Q: What is the target?

A: It is a DUF2796 domain-containing protein from Gammaproteobacteria, possibly just one domain of it. The site is mostly a sheet of strands, with nearby loops and a little helix.

Q: The binder is a 65-residue minibinder, and these are the sequences.

Target: MRIAPYLFSAVCGFAVMPITNAHEESHGHKHHEHHEHHQHEGHRHHGAHVHGMATLDLVMDGQELMLHLQSPLMNFLGFEHQPETEQQKAIYHDMLQQLEMLDVLLTVEGSTCKAESIEIDEPFDSQGQAGHADLDVSYFVRCEQPDNITGLKINLFDVYNRLETLQVQMVLPTGQQQLELNPQRTTIRIN

Starting binder: VTIRRSNKPSRFYVQRKPVIDLLFYLIDIVEATGGKVGVTEDELLEAAMEIIRILREPYRESRKQ

Co-folded model of the target and the binder:
């Protein structure tokens, strides 16, 4: 079993007590308010389907900024099944058009950046299963002055009010950072 | 801008996600041990970035073609 998929929650599962205490710096507890930055306690944050929560990974290397947004569809549509009504179909099509614009996701501070490609995993095919439809969007972005970037402002909360938190994992050649954004904290600082 | 719609996640993302998750997990372990593990956070970061670069290159080439 790989540690990354430790979604099996073994850390605090049935409590073999030594395991739960030895190395978890409090990590095992902490992603909702998050005191120190973090950790993974047995229940952790991870790719689970949690309404109100989405994730963004971010990798920057040279002029390339590579992003992936993953979310339950509920956060963006208000439902998690194939659109059935004309209103639901319109909501779905509007979401696709919005997410195909980098400015809907974020604004880069300090550099001109342009998306070179955006890939949306459409969650509904002919085999859709209820309850686990997720949105996955990859952004491949080129920035002209990457050394001048001072921050990223996330714009999703202004457009999608069901989105409550965004869990960010940021990986740069100069450092890595994990943080939680919400409607009152929308900026990632990059120094 | 190239827009692509498909019915599965990007293969590069599927390969990259575990690398990022493992990086943060191992960094937590290094910090929890007070840095007494023989590997530093900078070394873990560099390894993760190198793996991501390797995973990215074939993917970028396939998209050009």
């Amino acid at each position: 079993m790989r540690i990354a998929p430790y979604l099996f929650s073994a850390v605090c599962g049935f409590a073999v007590m030594p395991i739960t205490n030895a190395h978890e710096e409090s990590h095992g507890h902490k992603h909702h308010e998050h005191h120190e930055h973090h950790q993974h306690e047995g229940h952790r944050h991870h790719g689970a389907h949690v309404h109100g929560m989405a994730t963004l990974d971010l990798v920057m290397d040279g002029q390339e900024l590579m992003l992936h947004l993953q979310s339950p569809l509920m956060n963006f549509l208000g439902f998690e099944h194939q659109p059935e009504t004309e209103q639901q179909k319109a909501i779905y099509h509007d979401m696709l058009q919005q997410l195909e614009m980098l400015d809907v996701l974020l604004t880069v501070e300090g550099s001109t950046c342009k998306a070179e490609s955006i890939e949306i995993d459409e969650p509904f095919d002919s085999q859709g299963q209820a309850g686990h439809a997720d949105l996955d969007v990859s952004y491949f972005v080129r920035c002209e002055q990457p050394d001048n970037i001072t921050g990223l402002k996330i714009n999703l909360f202004d457009v999608y009010n069901r989105l409550e938190t965004l869990q960010v994992q940021m990986v740069l050649p100069t450092g890595q950072q994990q943080l939680e954004l919400n409607p009152q904290r929308t900026t990632i600082r990059i120094n | 801008v190239t827009i692509r719609r498909s019915n599965k996640p990007s293969r590069f993302y599927v390969q990259r996600k575990p690398v990022i998750d493992l990086l943060f997990y191992l960094i937590d372990i290094v910090e929890a041990t007070g840095g007494k593990v023989g590997v530093t956070e900078d070394e873990l970061l560099e390894a993760a970035m190198e793996i991501i670069r390797i995973l990215r290159e074939p993917y970028r080439e396939s998209r050009k073609q």

How do they fit together?

A: Every structure and binding effect here is a model's prediction, presumably a reasonable guess, but not a measurement. The binder's opening strand pairs with target residues E116 to E122. Its two helices lie across the sheet, covering the target's V59, M66, F140 and V171 and meeting the acidic D57, D61, E64 and E119. Each variant mutates the best binder so far, the incumbent, and is compared with it.

Q: Take L45F, M49N and R60Q. In the second helix, L45 rests on target G175, M49 against target V59, D61 and V171 to P173, and R60 forms a salt bridge with target E64.

A: Computed binding drops sharply, and the model cannot place the binder reliably. A short, polar asparagine may suit M49's largely nonpolar surroundings poorly, but the mutations cannot be separated.

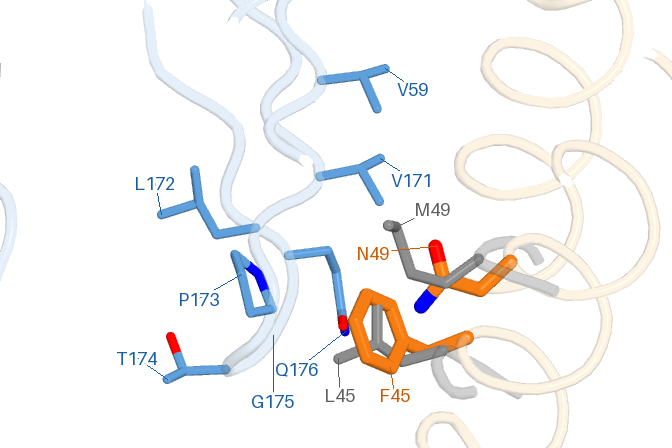
L45F and M49N near target V59, V171 and G175, with old side chains gray, new ones orange and target residues blue. The close-ups each come from a single predicted structure, whose polar contacts are dashed; the text counts only contacts that most of the models share.

Q: What about E41L, L45R and R53G? E41 grazes target Q176, L45 sits on target G175, and R53 pairs with target D61.

A: These are expected to hurt badly. R45 gains hydrogen bonds to the target's Q176 and the backbone of L172 and P173, while L41 still only grazes. Glycine gives up the D61 salt bridge and tends to weaken helices, which may outweigh those gains.

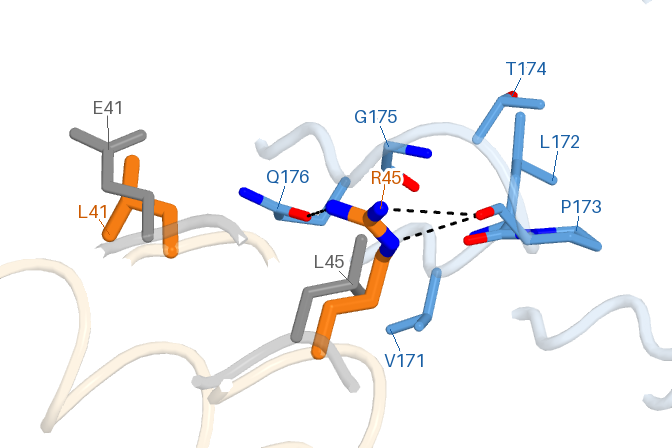
L45R and E41L beside target residues V171 to Q176.

Q: And R5K, L22E and R53K? The strand's R5 lies against target L96 and E122 and bridges to target E100. L22 has no stable contact, and R53 pairs with target D61.

A: Computed binding goes far down, and the binder shifts. K5 keeps the E100 salt bridge but leaves L96, and K53 touches D61 without a salt bridge. Lysine may not reproduce arginine's reach and geometry, though L22E could also contribute.

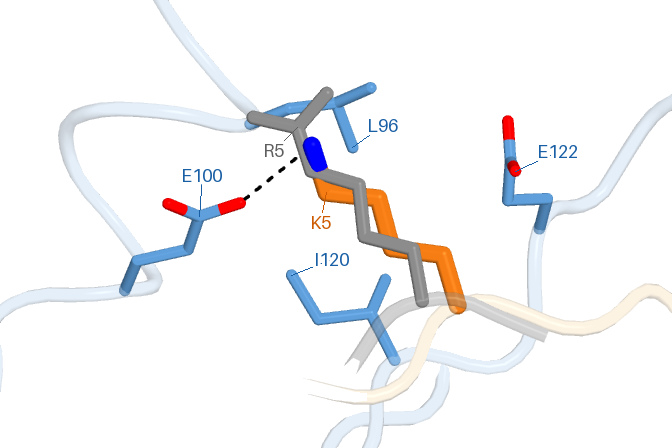
R5K among target L96, E100, I120 and E122.

Q: How do D21V, A32H and R63H fare? D21 hydrogen-bonds to target Q169, A32 makes no lasting contact, and R63 binds target S117 and E119.

A: The prediction is a large loss of binding. V21 lets go of Q169, and H63 keeps the hydrogen bond to S117 but not the salt bridge to E119. Histidine is mostly neutral, so it is probably a poor partner for that acid, though no mutation is isolated.

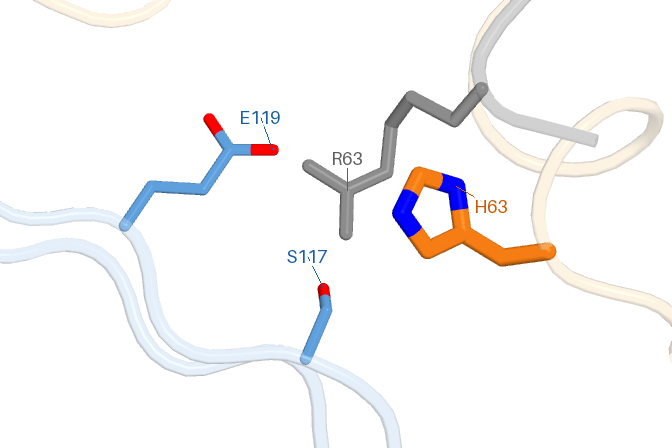
R63H by target S117 and E119, with the old binder laid onto the new pose.

Q: What does Y59W do alone? Y59, in the second helix, hydrogen-bonds to target E119 and packs against it and target F140.

A: Computed binding goes up, and this variant becomes the incumbent. W59 retains the hydrogen bond and the F140 contact. Its larger ring may cover that aromatic patch better while still offering a donor to the acid.

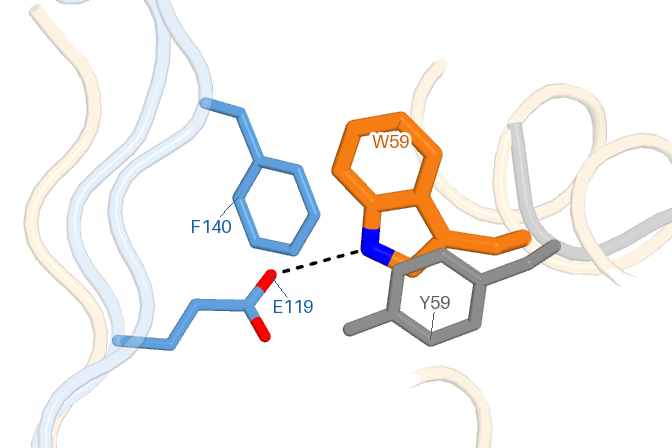
Y59W next to target E119 and F140.

Q: Suppose we add I20Y, F24H and R56N. In the first helix, I20 touches target V59, Q169 and V171, and F24 spans target Q169, V171 and Q176 to Q178. R56 bridges to target D61 and E64.

A: Computed binding falls steeply, with no trustworthy placement. Crowding at 20, a more polar ring at 24 and the missing charge at 56 are all plausible causes.

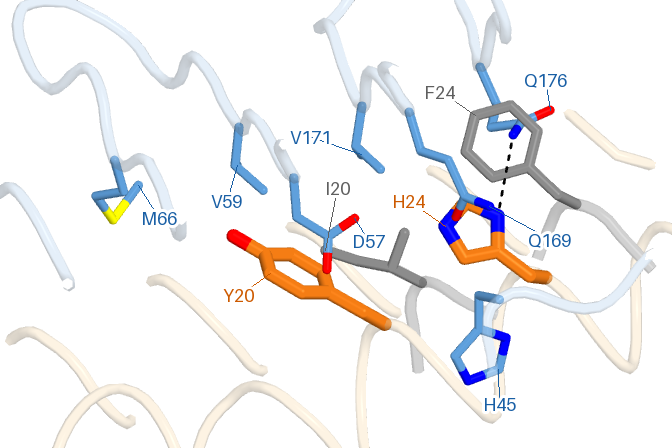
F24H and I20Y near target V59, Q169, V171 and Q176.

Q: What about W59F, given W59's contacts with target E119 and F140?

A: It is expected to hurt greatly. F59 still meets F140 but cannot hydrogen-bond to E119. Tyrosine and tryptophan both can, which suggests that this position benefits from a donor, with ring size perhaps explaining tryptophan's lead over tyrosine.

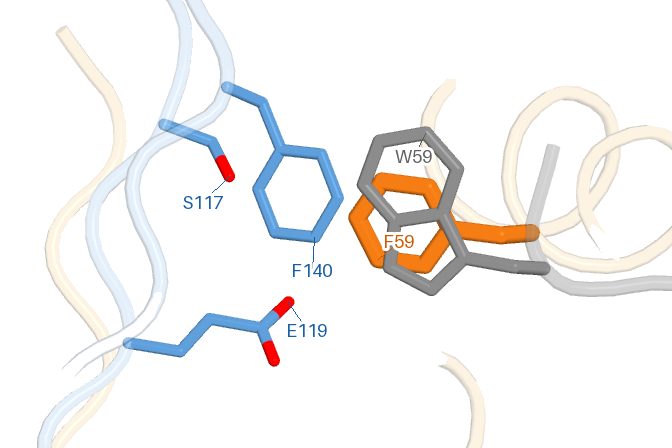
W59F with target S117, E119 and F140.

Q: Consider R4V, R5F and E41V. R4 pairs its backbone with target I118 and I120 and leans on target E119. R5 contacts target L96, E100 and E122, and E41 now hydrogen-bonds to target Q176.

A: Computed binding plunges, and no dependable complex emerges. Stripping positive charge from a strand that faces acidic target residues is one possible cause, and losing E41's hydrogen bond is another.

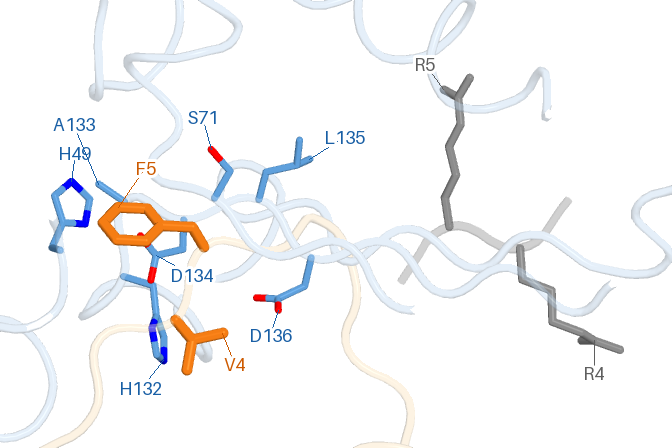
R5F and R4V, with the variant laid onto the earlier design's pose and target H49, S71 and H132 to D136 drawn.

Q: And R5F with I3A and R56N? I3 touches target E100 and I118, R5 bridges to target E100, and R56 to target D61 and E64.

A: Together they are expected to hurt severely. The binder moves: A3 and F5 both reach target I120, and N56 touches target M66. However, the salt bridges at 5 and 56 vanish, as does T2's backbone pairing with target E116. The new packing apparently cannot compensate.

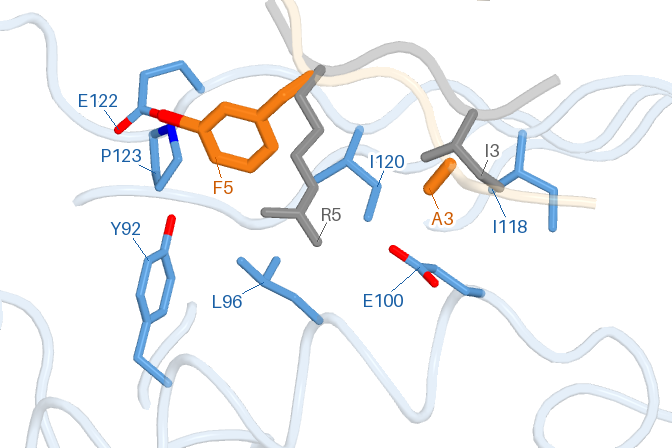
R5F and I3A near target L96, E100, I118 and I120.

Q: What happens with I3K, S6Y and K17Y? I3 lies on target E100 and I118, S6 pairs its backbone with target I120 and E122, and K17 brushes target D57 and Q70.

A: Computed binding is much lower. The pose changes so that K3 pairs with I118 and I120, while Y6 loses its backbone bonds. Y17 finds target H46, T55, D57 and H68, but binder D21 ends up near the like-charged D57. The slipped strand pairing may be the main cost.

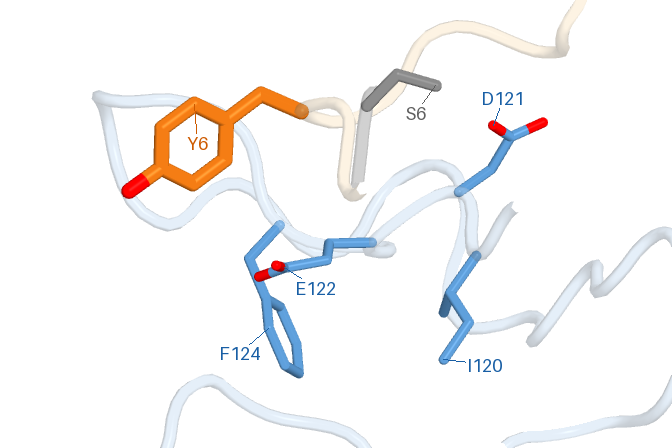
S6Y alongside target I120, D121, E122 and F124.

Q: How about V1I, T2Y and F24H? V1 touches target A115 and I118, T2 pairs with target E116 and I118, and F24 covers target Q169, V171 and Q176 to Q178.

A: A large fall in binding is predicted. I1 and Y2 preserve the old contacts. H24 hydrogen-bonds to Q176 and still touches Q178, but leaves Q169, V171 and Q177. That reduced coverage makes F24H the likeliest cause, though it is never tested alone.

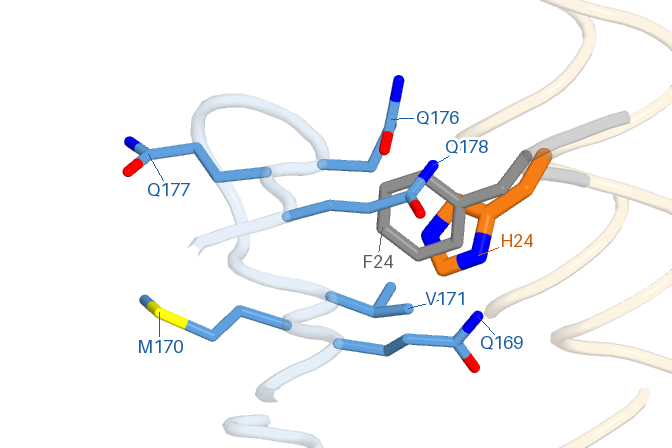
F24H against target Q169, V171 and Q176 to Q178.

Q: Take S10N, Y25E and R60L. S10, in the loop after the strand, only skims target E119 and S138. Y25 has no regular partner, and R60 bridges to target E64.

A: This combination is expected to help, and it becomes the incumbent, keeping W59. N10 hydrogen-bonds to E119 and packs against S138, while E25 and L60 hold no stable contacts. Asparagine's extra reach may account for the gain, although this variant alone cannot show that. R60's salt bridge appears dispensable here.

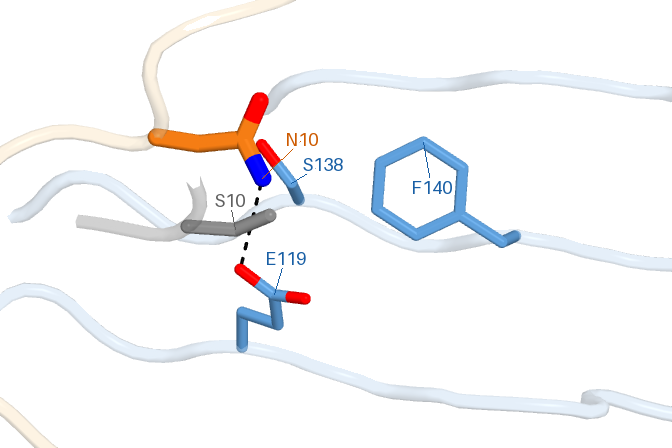
S10N beside target E119, S138 and F140.

Q: What about Q15L, at a first-helix position with no persistent target contact?

A: Computed binding goes down. L15 finds no stable partner either. Elsewhere, binder R16 gains contacts while K8 loses its bond to target D121 and N10 leaves target S138. The contacts give no clear explanation.

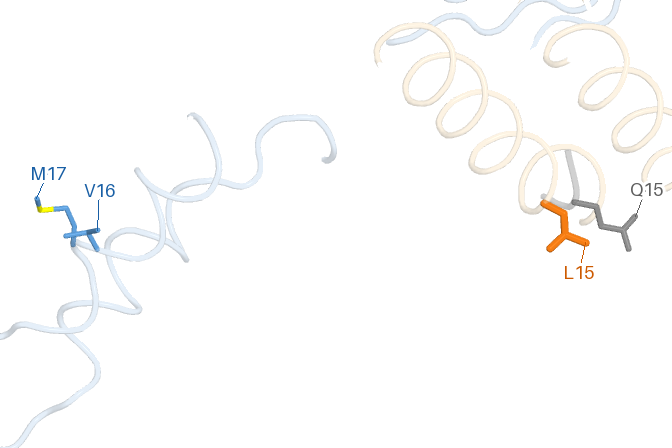
Q15L with target V16 and M17.

Q: And Y13F? Y13, also in the first helix, rests against target D57 and H68.

A: This one is expected to hurt. The binder shifts, with F13 settling among target M66, L67, H68, S138 and F140, and N10 losing S138. The hydroxyl may favor the ring's original, more polar location, so wider contact need not mean a better fit.

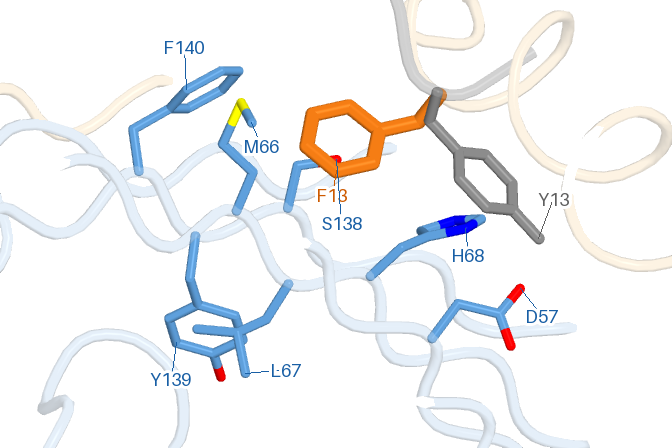
Y13F among target D57, M66, H68, S138 and F140.

Q: What does M49L do? M49 currently touches target V59, D61 and V171.

A: Computed binding is about the same, so the incumbent stays. In a shifted pose, L49 meets target V171 and P173. A similarly sized nonpolar side chain seems to serve about as well.

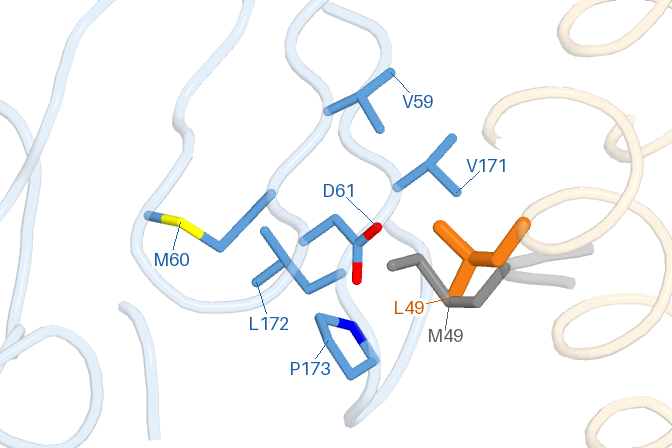
M49L near target V59, D61, V171 and P173.

Q: And I27V, where the first helix touches target Q176?

A: Little change in binding is expected, and the mutation is not kept. The pose moves, but V27 still reaches Q176, so isoleucine's extra carbon probably matters little.

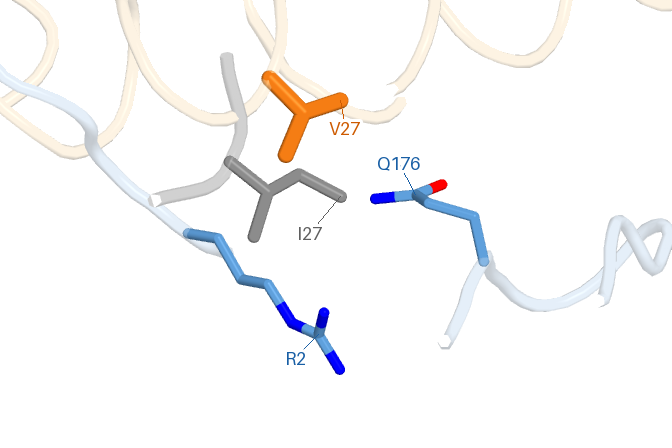
I27V with target R2 and Q176.

Q: What about N10S? N10 hydrogen-bonds to target E119 and touches target S138.

A: Computed binding goes down sharply. The binder shifts, and serine once again only skims both residues. Because E25 and L60 remain, this isolates position 10 and supports crediting asparagine for the earlier gain.

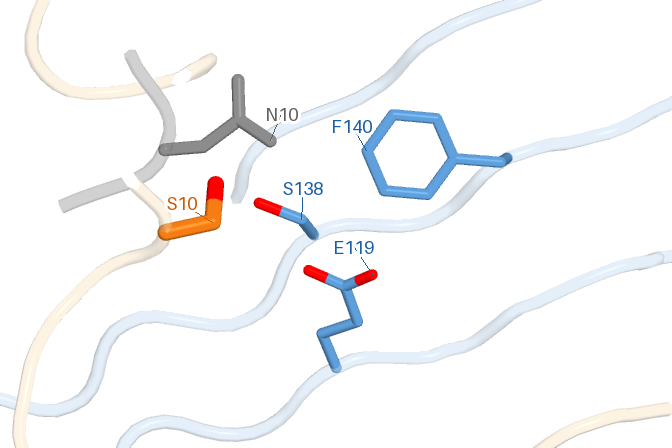
N10S by target E119, S138 and F140.

Q: Which design is best overall?

A: The incumbent carrying S10N, Y25E, Y59W and R60L. It has a confidently modelled interface and is predicted to bind better than the start.

Final binder: VTIRRSNKPNRFYVQRKPVIDLLFELIDIVEATGGKVGVTEDELLEAAMEIIRILREPWLESRKQ

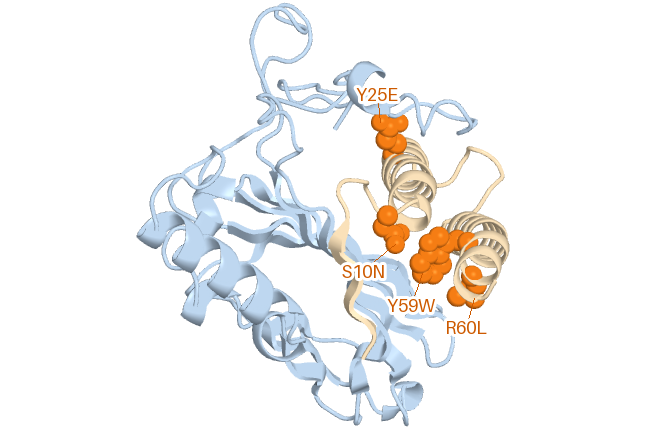
The final complex, with the target pale blue, the binder pale orange and side chains that differ from the start as orange spheres.

Q: So what does this target want from a binder?

A: The predictions favor a strand at binder positions 2 to 6, paired with target E116 to E122. Around target E119, S138 and F140, they favor asparagine at 10 and tryptophan at 59, although W59's hydrogen bond to E119 is not evident in the final model. They also prefer tyrosine to phenylalanine at 13, and glutamine to leucine at 15.

Less certainly, since the evidence comes from combined mutations, they favor arginines at 4, 5, 53, 56 and 63 facing target E100, E119, D61 and E64, and nonpolar side chains at 20, 24, 45 and 49 over the region from target V59 to V171 and Q178. Leucine at 49 and valine at 27 appear tolerated.

The predictions argue against serine at 10, phenylalanine at 59, disturbing the strand pairing, and giving up salt bridges at 5, 53, 56 or 63 for new contacts elsewhere.